# An antibody Fv against a charged, polar site on a protein-tyrosine phosphatase

This site on a protein-tyrosine phosphatase offers little hydrophobic surface. It presents lysines, an arginine, several glutamates and a loop of serines and asparagine, all comfortable in water, and a binder has to compensate each group for the water it displaces. All the structures and binding outcomes here come from computation, and none has been measured.

Target: MERWFHPSVSGVDAEKLLLERGFDGSFLARLSSSNPGAFTLSVRRGKEVTHIKIQNNGDFFDLYGGEKFATLSELVQYYMENGGQLKEKNGQIIELKQPLICAEPTTER

Starting Fv: VH: QVQLVESGGGLVKPGGSLRLSCAASGFTINKHDMTWIRQAPGQGLEWVSYIRARSNNAYYADSVKGRFTISRDNAKNSLFLQMNSLRVEDTAVYYCARAQDQGWLDVWGQGTTVTVSS VL: DIQMTQSPSSLSASVGDRVTITCRASQSIDDDLNWYQQKPGKAPKLLIYAAKYLQSGVPSRFSGSGSGTDFTLTISSLQPEDFATYYCQQDDDIESLTFGQGTRLEIK

HC and LC mark the binder's heavy and light chains, and residues without either label belong to the target. Numbering is sequential along each chain and follows no antibody scheme.

In the starting model, LC Asp30, LC Asp31 and LC Asp32 of CDR-L1 meet the target's Arg30, Lys53 and Lys89. CDR-L3 lies against the loop carrying Ser33 and Ser34, while the heavy chain reaches Lys53, Gln55, Tyr64 and Lys89. Each trial starts from the best design so far, the parent sequence.

## CDR-L1 and the charged face

With LC S28G, the predicted affinity of the binder for the target rises, and the mutation enters the parent sequence. Serine and glycine both only graze Ser33 from this CDR-L1 position, so the contacts don't explain the gain. Glycine may let the loop adopt a backbone shape that is less comfortable for other residues.

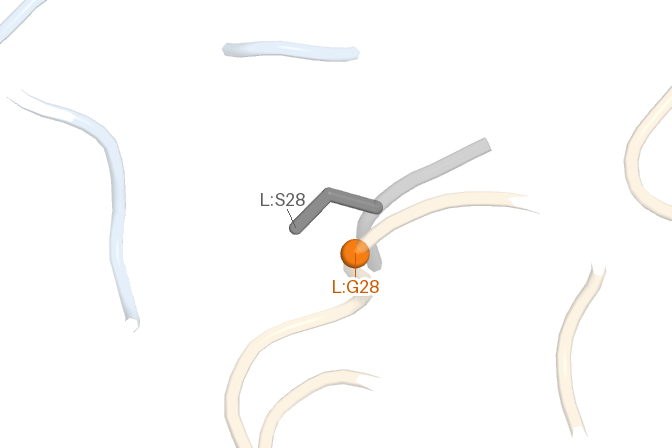
LC S28G, with no target residue near enough to draw; close-ups show the old side chain in gray, the new one in orange and target residues in blue. In every panel, a dashed line is a polar contact in that particular model; the description keeps to bonds found in a majority of the models.

If I had to sum up the prediction for LC Y49W in a word, it'd be worse. This framework tyrosine rests against Lys89 and Asn90, as does the tryptophan. Nearby, though, LC Ala50 comes off Lys89 and LC Tyr53 loses its hydrogen bond to Glu88. I suspect the larger ring displaces its neighbors, at a cost that contacts gained with Ser33 and Lys53 don't cover.

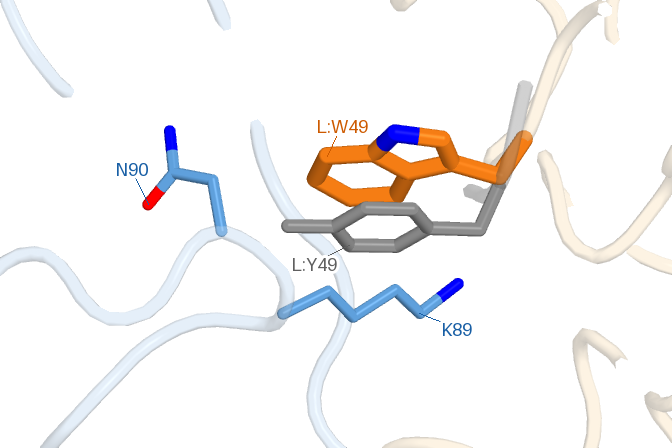
LC Y49W with the target's Lys89 and Asn90.

LC D30F likely disfavors complex formation, and by a large computed margin. The aspartate forms a salt bridge with Arg30 and lies against His51, whereas the phenylalanine variant cannot be placed reliably on the target. A plausible reading is that Arg30 needs a countercharge, which a phenyl ring cannot supply.

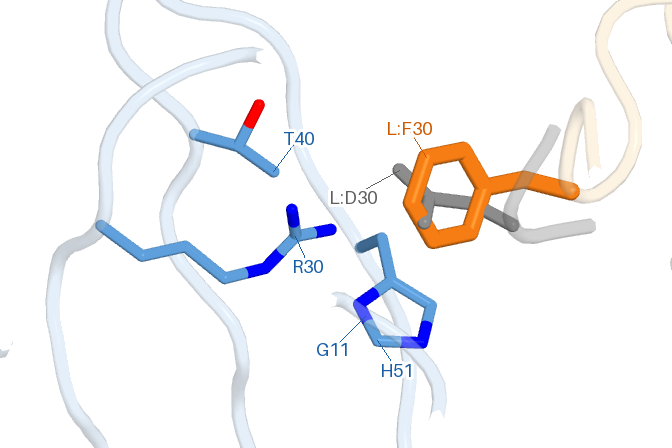
LC D30F with the target's Gly11, Arg30, Thr40 and His51.

After LC K52W, the binder is expected to show a large loss in affinity relative to the parent sequence. The CDR-L2 lysine pairs with Glu48, which the tryptophan merely brushes. Here the binder supplies the positive charge, and again an aromatic ring seems a poor exchange for an ion pair.

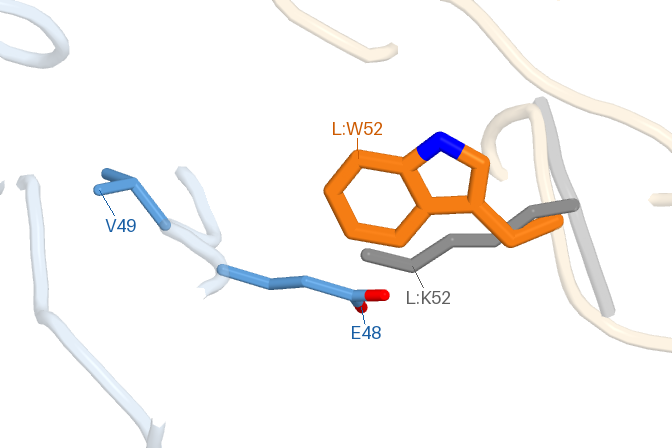
LC K52W with the target's Glu48 and Val49.

## The loops around Lys53 and Lys89

With HC W104D, the modelled affinity falls. The CDR-H3 tryptophan lies against Lys89, but the aspartate finds no lasting partner. LC Asp91 picks up a salt bridge to Lys89 and LC Asp32 one to Lys53, while LC Asp31 and LC Ala50 lose their hold on Lys89. Much of a lysine is hydrocarbon, and with carboxylates already close by, this one probably benefits more from a ring than from another charge.

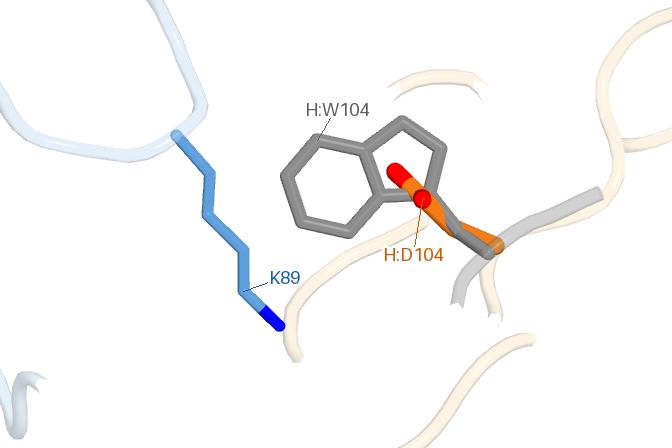
HC W104D with the target's Lys89.

My short verdict on LC G28R + LC D91G, as predicted, is much worse. In the parent sequence, LC Gly28 skims Ser33 and LC Asp91 in CDR-L3 has a backbone hydrogen bond with Lys53. The double mutant has no trustworthy pose to inspect. Both mutations make the binder more positive opposite a lysine-rich surface, and both could alter loop shape, so I can't assign the loss to either.

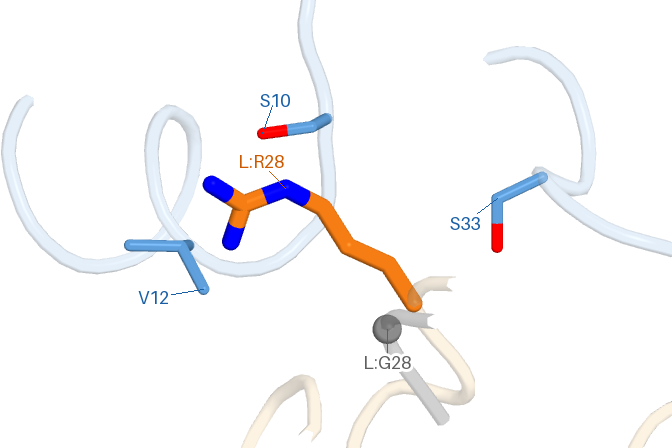
LC G28R with the target's Ser10, Val12 and Ser33.

HC D101T likely leaves complex formation about as it was, according to the model. Neither residue holds a contact with the target from this CDR-H3 position. HC Gln102 and LC Asp32 gain polar contacts to Lys53 without evident benefit, and the parent sequence keeps its aspartate.

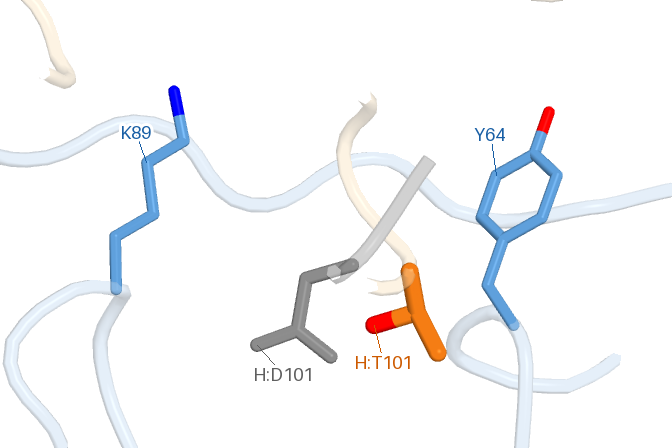
HC D101T with the target's Tyr64 and Lys89.

## CDR-L3 and the serine loop

After LC G28S + LC D92E, the binder is predicted to lose affinity relative to the parent sequence. LC Asp92 hydrogen-bonds to Ser33 and Ser34; the longer glutamate keeps the Ser33 bond and meets Ser34 through packing and a backbone hydrogen bond. LC Ser28 only grazes Val12 and Ser33. Because this pair undoes the earlier gain at LC position 28, it says little about the glutamate alone.

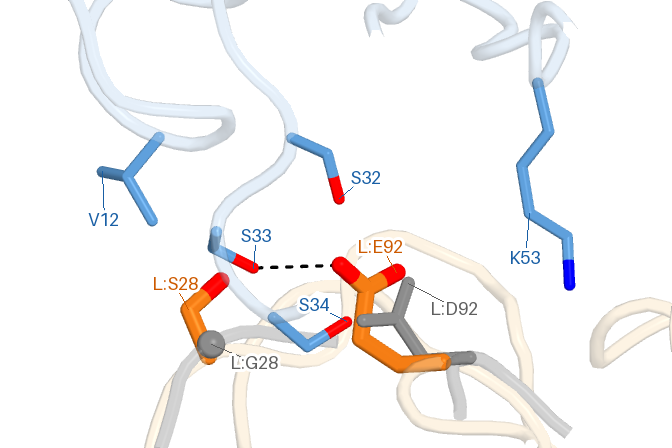
LC G28S + LC D92E with the target's Val12, Ser32, Ser33, Ser34 and Lys53.

With LC D92G, the computed affinity rises, and the glycine is carried forward. The aspartate's hydrogen bonds to both serines give way to a backbone hydrogen bond with Ser34. LC Asp93 eases off Ser34, but LC Ile2 settles against it, LC Gln27 bonds to the Ser33 backbone, and LC Asp32 pairs with Lys53. Removing the side chain may let the surfaces fit more closely, and it avoids the cost of stripping water from a carboxylate beside neutral serines.

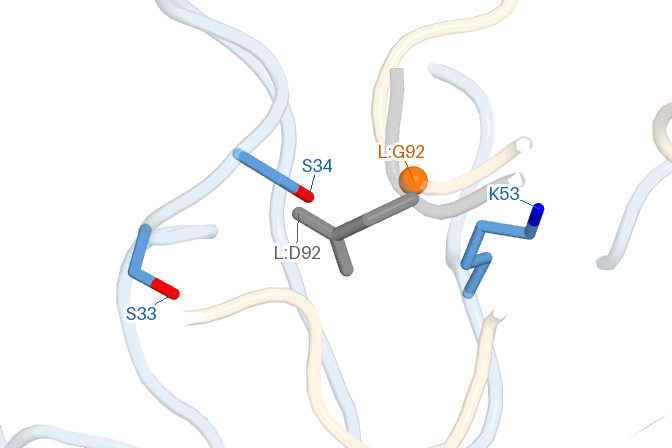
LC D92G with the target's Ser33, Ser34 and Lys53.

In a word, the forecast for LC D93E is neutral. The aspartate makes glancing contact with Ser34 and Asn35, and the glutamate with Ser34 alone. Extending the same charge by a methylene apparently finds no new partner, and the parent sequence stands.

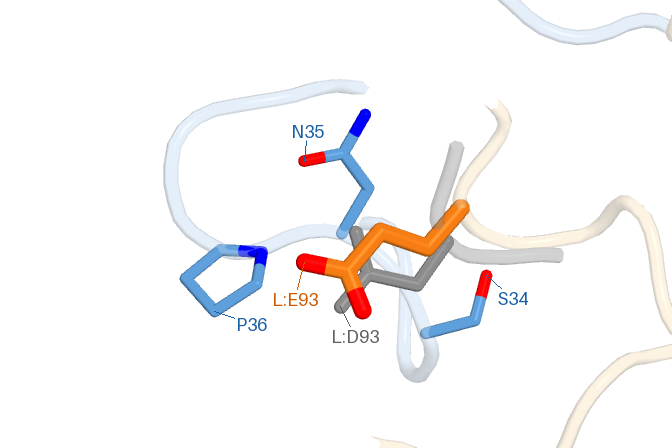
LC D93E with the target's Ser34, Asn35 and Pro36.

## The edge of CDR-L2

LC Y49M likely disfavors complex formation, going by the prediction. In the current parent sequence the tyrosine only skims Lys89 and Asn90, and methionine actually sits more fully against both, so the contacts don't account for the loss. The tyrosine may help support the surrounding loops in a way that a flexible chain cannot.

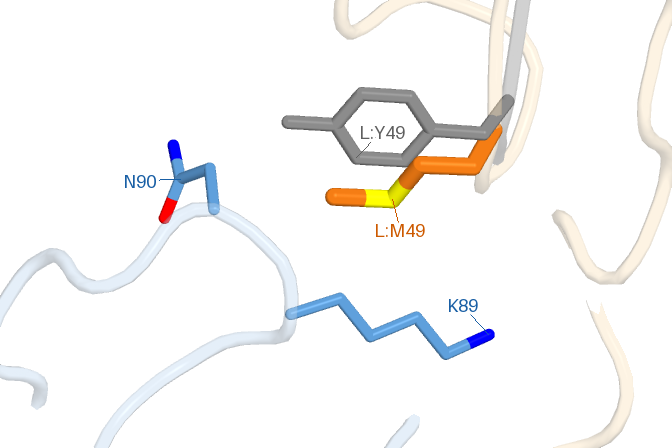
LC Y49M with the target's Lys89 and Asn90.

After LC Y49L + LC A50E, expected affinity drops far below that of the parent sequence. Leucine contacts Lys89, and glutamate lies against it as the alanine did, without forming a salt bridge. Meanwhile, LC Asp31 and LC Asp32 both lose their bridges to that lysine. The added acid may disturb the aspartates, or the leucine may reshape the lysine's surroundings; this trial doesn't separate the two.

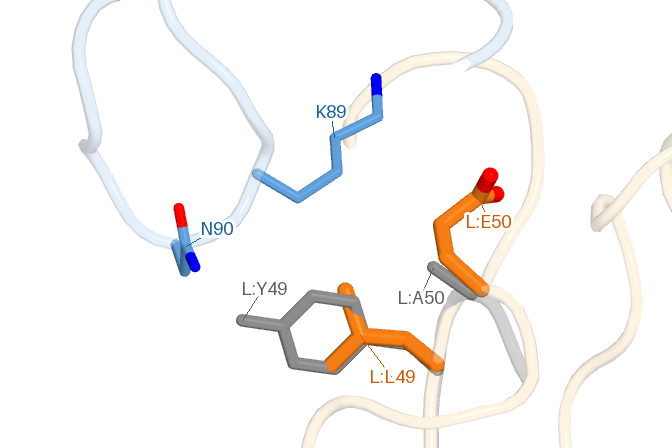
LC Y49L + LC A50E with the target's Lys89 and Asn90.

## CDR-L1 and CDR-L3 along Ser33 to Asn35

With LC I29V + LC D93N, predicted affinity rises, and both mutations join the parent sequence. Valine, like isoleucine, hardly reaches Ser33 and Ser34, while asparagine rests against Asn35, which the aspartate only brushed. A neutral amide may suit this uncharged loop, but the valine could also be adjusting CDR-L1, so the credit belongs to the pair.

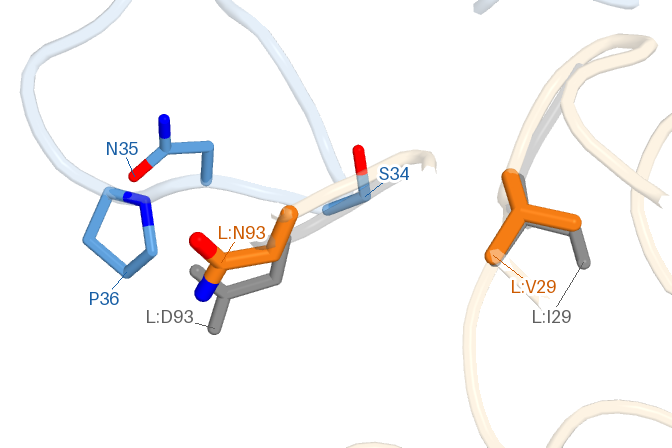
LC I29V + LC D93N with the target's Ser34, Asn35 and Pro36.

If I had to sum up the modelled effect of LC V29G, it'd be far worse. The position's faint contacts move from Ser33 and Ser34 to Gly11, Val12, Arg30 and His51. LC Gln27 and LC Gly28 lose their hydrogen bonds to Ser33, HC Gln102 loses its bond to Lys53, and LC Asp31 comes near the like-charged Glu15. Some new packing on His51 and Lys89 doesn't compensate. I infer that a branched side chain here holds CDR-L1 in shape, even though it scarcely meets the target.

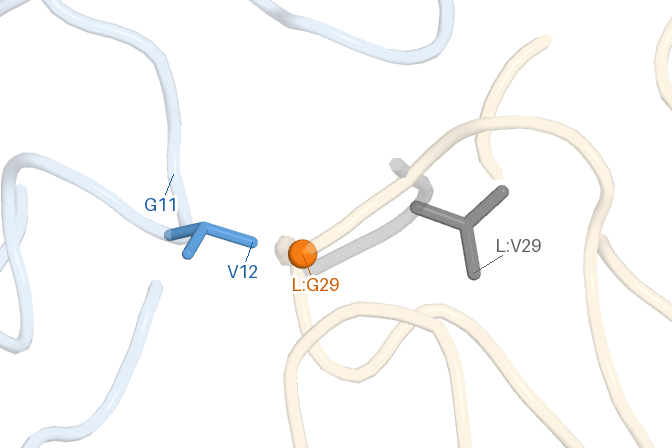
LC V29G with the target's Gly11 and Val12, the old binder superimposed on the new pose.

LC G92S likely works against complex formation, the calculation suggests. Serine keeps the backbone hydrogen bond with Ser34 and adds another bond to it, and LC Asn93 gains one to the Ser34 backbone. Those contacts alone would point the other way. Perhaps the new bonds merely replace bonds to water, while the loop gives up glycine's close fit.

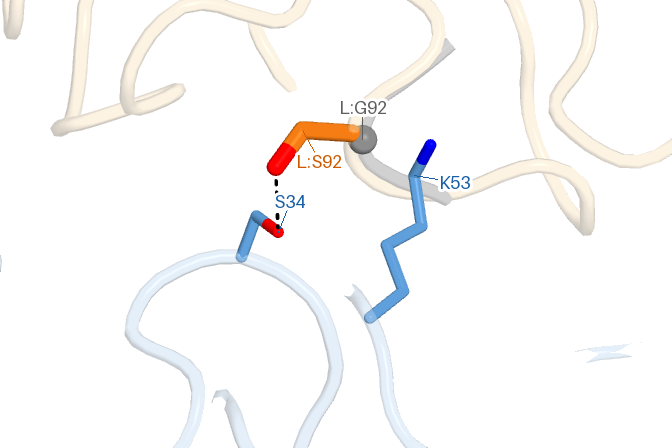
LC G92S with the target's Ser34 and Lys53.

After LC G28Y, the binder shows a computed loss in affinity against the parent sequence. By now LC Gly28 has a backbone hydrogen bond with Ser33. Tyrosine trades this for packing against Val12, and the bond from LC Gln27 to the Ser33 backbone also goes. The hydrophobic contact seems to be worth less than the backbone arrangement that glycine permits.

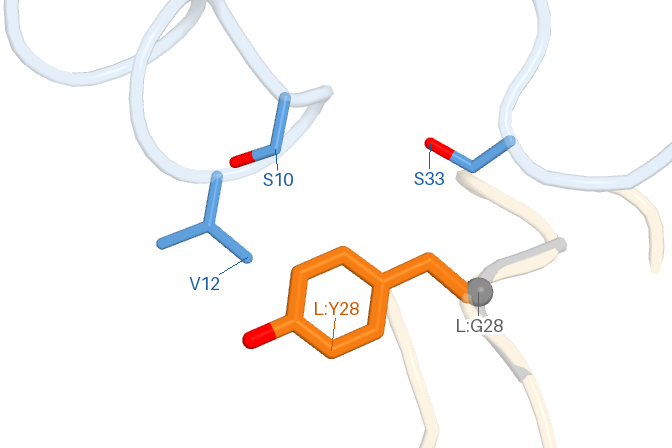
LC G28Y with the target's Ser10, Val12 and Ser33.

With LC G92Q, the predicted affinity falls steeply. Glutamine touches and hydrogen-bonds to Ser34 in place of glycine's backbone bond. LC Gln27 lets go of Ser33, and Lys53 loses both its hydrogen bond to HC Gln102 and its salt bridge to LC Asp32, which now simply lies against it. Closer contact of LC Tyr49 with Lys89 and Asn90 doesn't make up the difference. The long side chain probably crowds this part of the interface, consistent with the advantage of glycine over aspartate and serine.

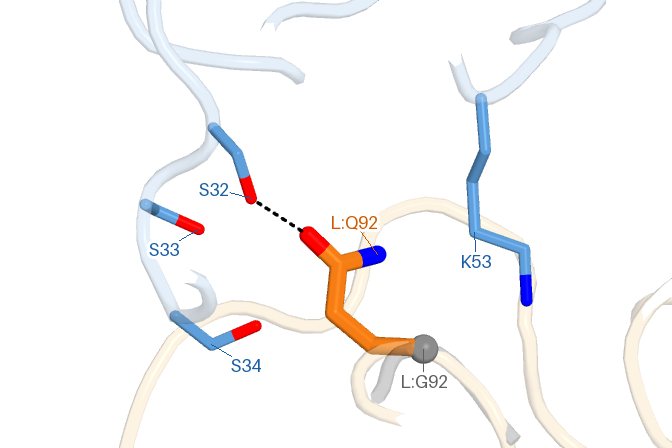
LC G92Q with the target's Ser32, Ser33, Ser34 and Lys53.

## The interface as a whole

The best design carries LC S28G + LC I29V + LC D92G + LC D93N, with the heavy chain unchanged. It is predicted to bind far better than the starting Fv, and its interface is modelled with confidence.

Final Fv: VH: QVQLVESGGGLVKPGGSLRLSCAASGFTINKHDMTWIRQAPGQGLEWVSYIRARSNNAYYADSVKGRFTISRDNAKNSLFLQMNSLRVEDTAVYYCARAQDQGWLDVWGQGTTVTVSS VL: DIQMTQSPSSLSASVGDRVTITCRASQGVDDDLNWYQQKPGKAPKLLIYAAKYLQSGVPSRFSGSGSGTDFTLTISSLQPEDFATYYCQQDGNIESLTFGQGTRLEIK

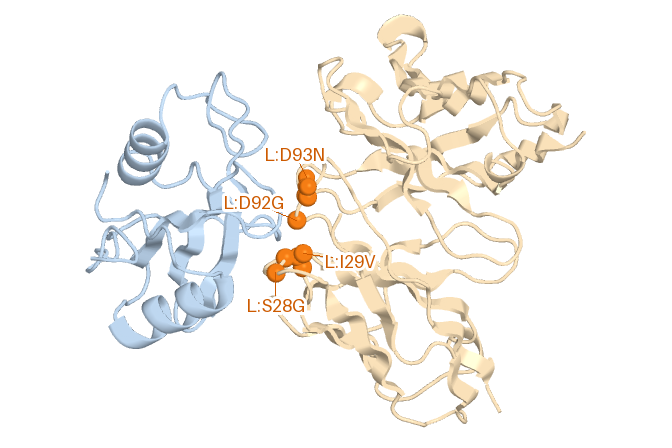
The final complex, with the target in pale blue, the binder in pale orange and the side chains that differ from the start as orange spheres.

On the charged face, the predictions favor matched ion pairs: LC Asp30 with Arg30, LC Asp31 and LC Asp32 with Lys89, LC Asp32 and LC Asp91 with Lys53, and LC Lys52 with Glu48. They also favor keeping HC Trp104 and the small LC Ala50 against Lys89, with tyrosine beside them at LC position 49. HC Arg52 at Gln55 and Tyr64, HC Gln102 at Lys53, LC Tyr53 at Asn90, LC Ser67 at Glu15 and LC Ile94 at Tyr64 extend the modelled interface, though no trial tests them.

Along the serine loop, the predictions favor small, uncharged residues and backbone hydrogen bonds. That means glycine at LC positions 28 and 92 and a branched aliphatic residue at LC position 29, with the best result from valine there alongside LC Asn93. They disfavor trading a salt bridge for an aromatic ring, crowding more acids around Lys89, removing the side chain at LC position 29, and building out from either glycine, even when the new side chain makes a contact of its own.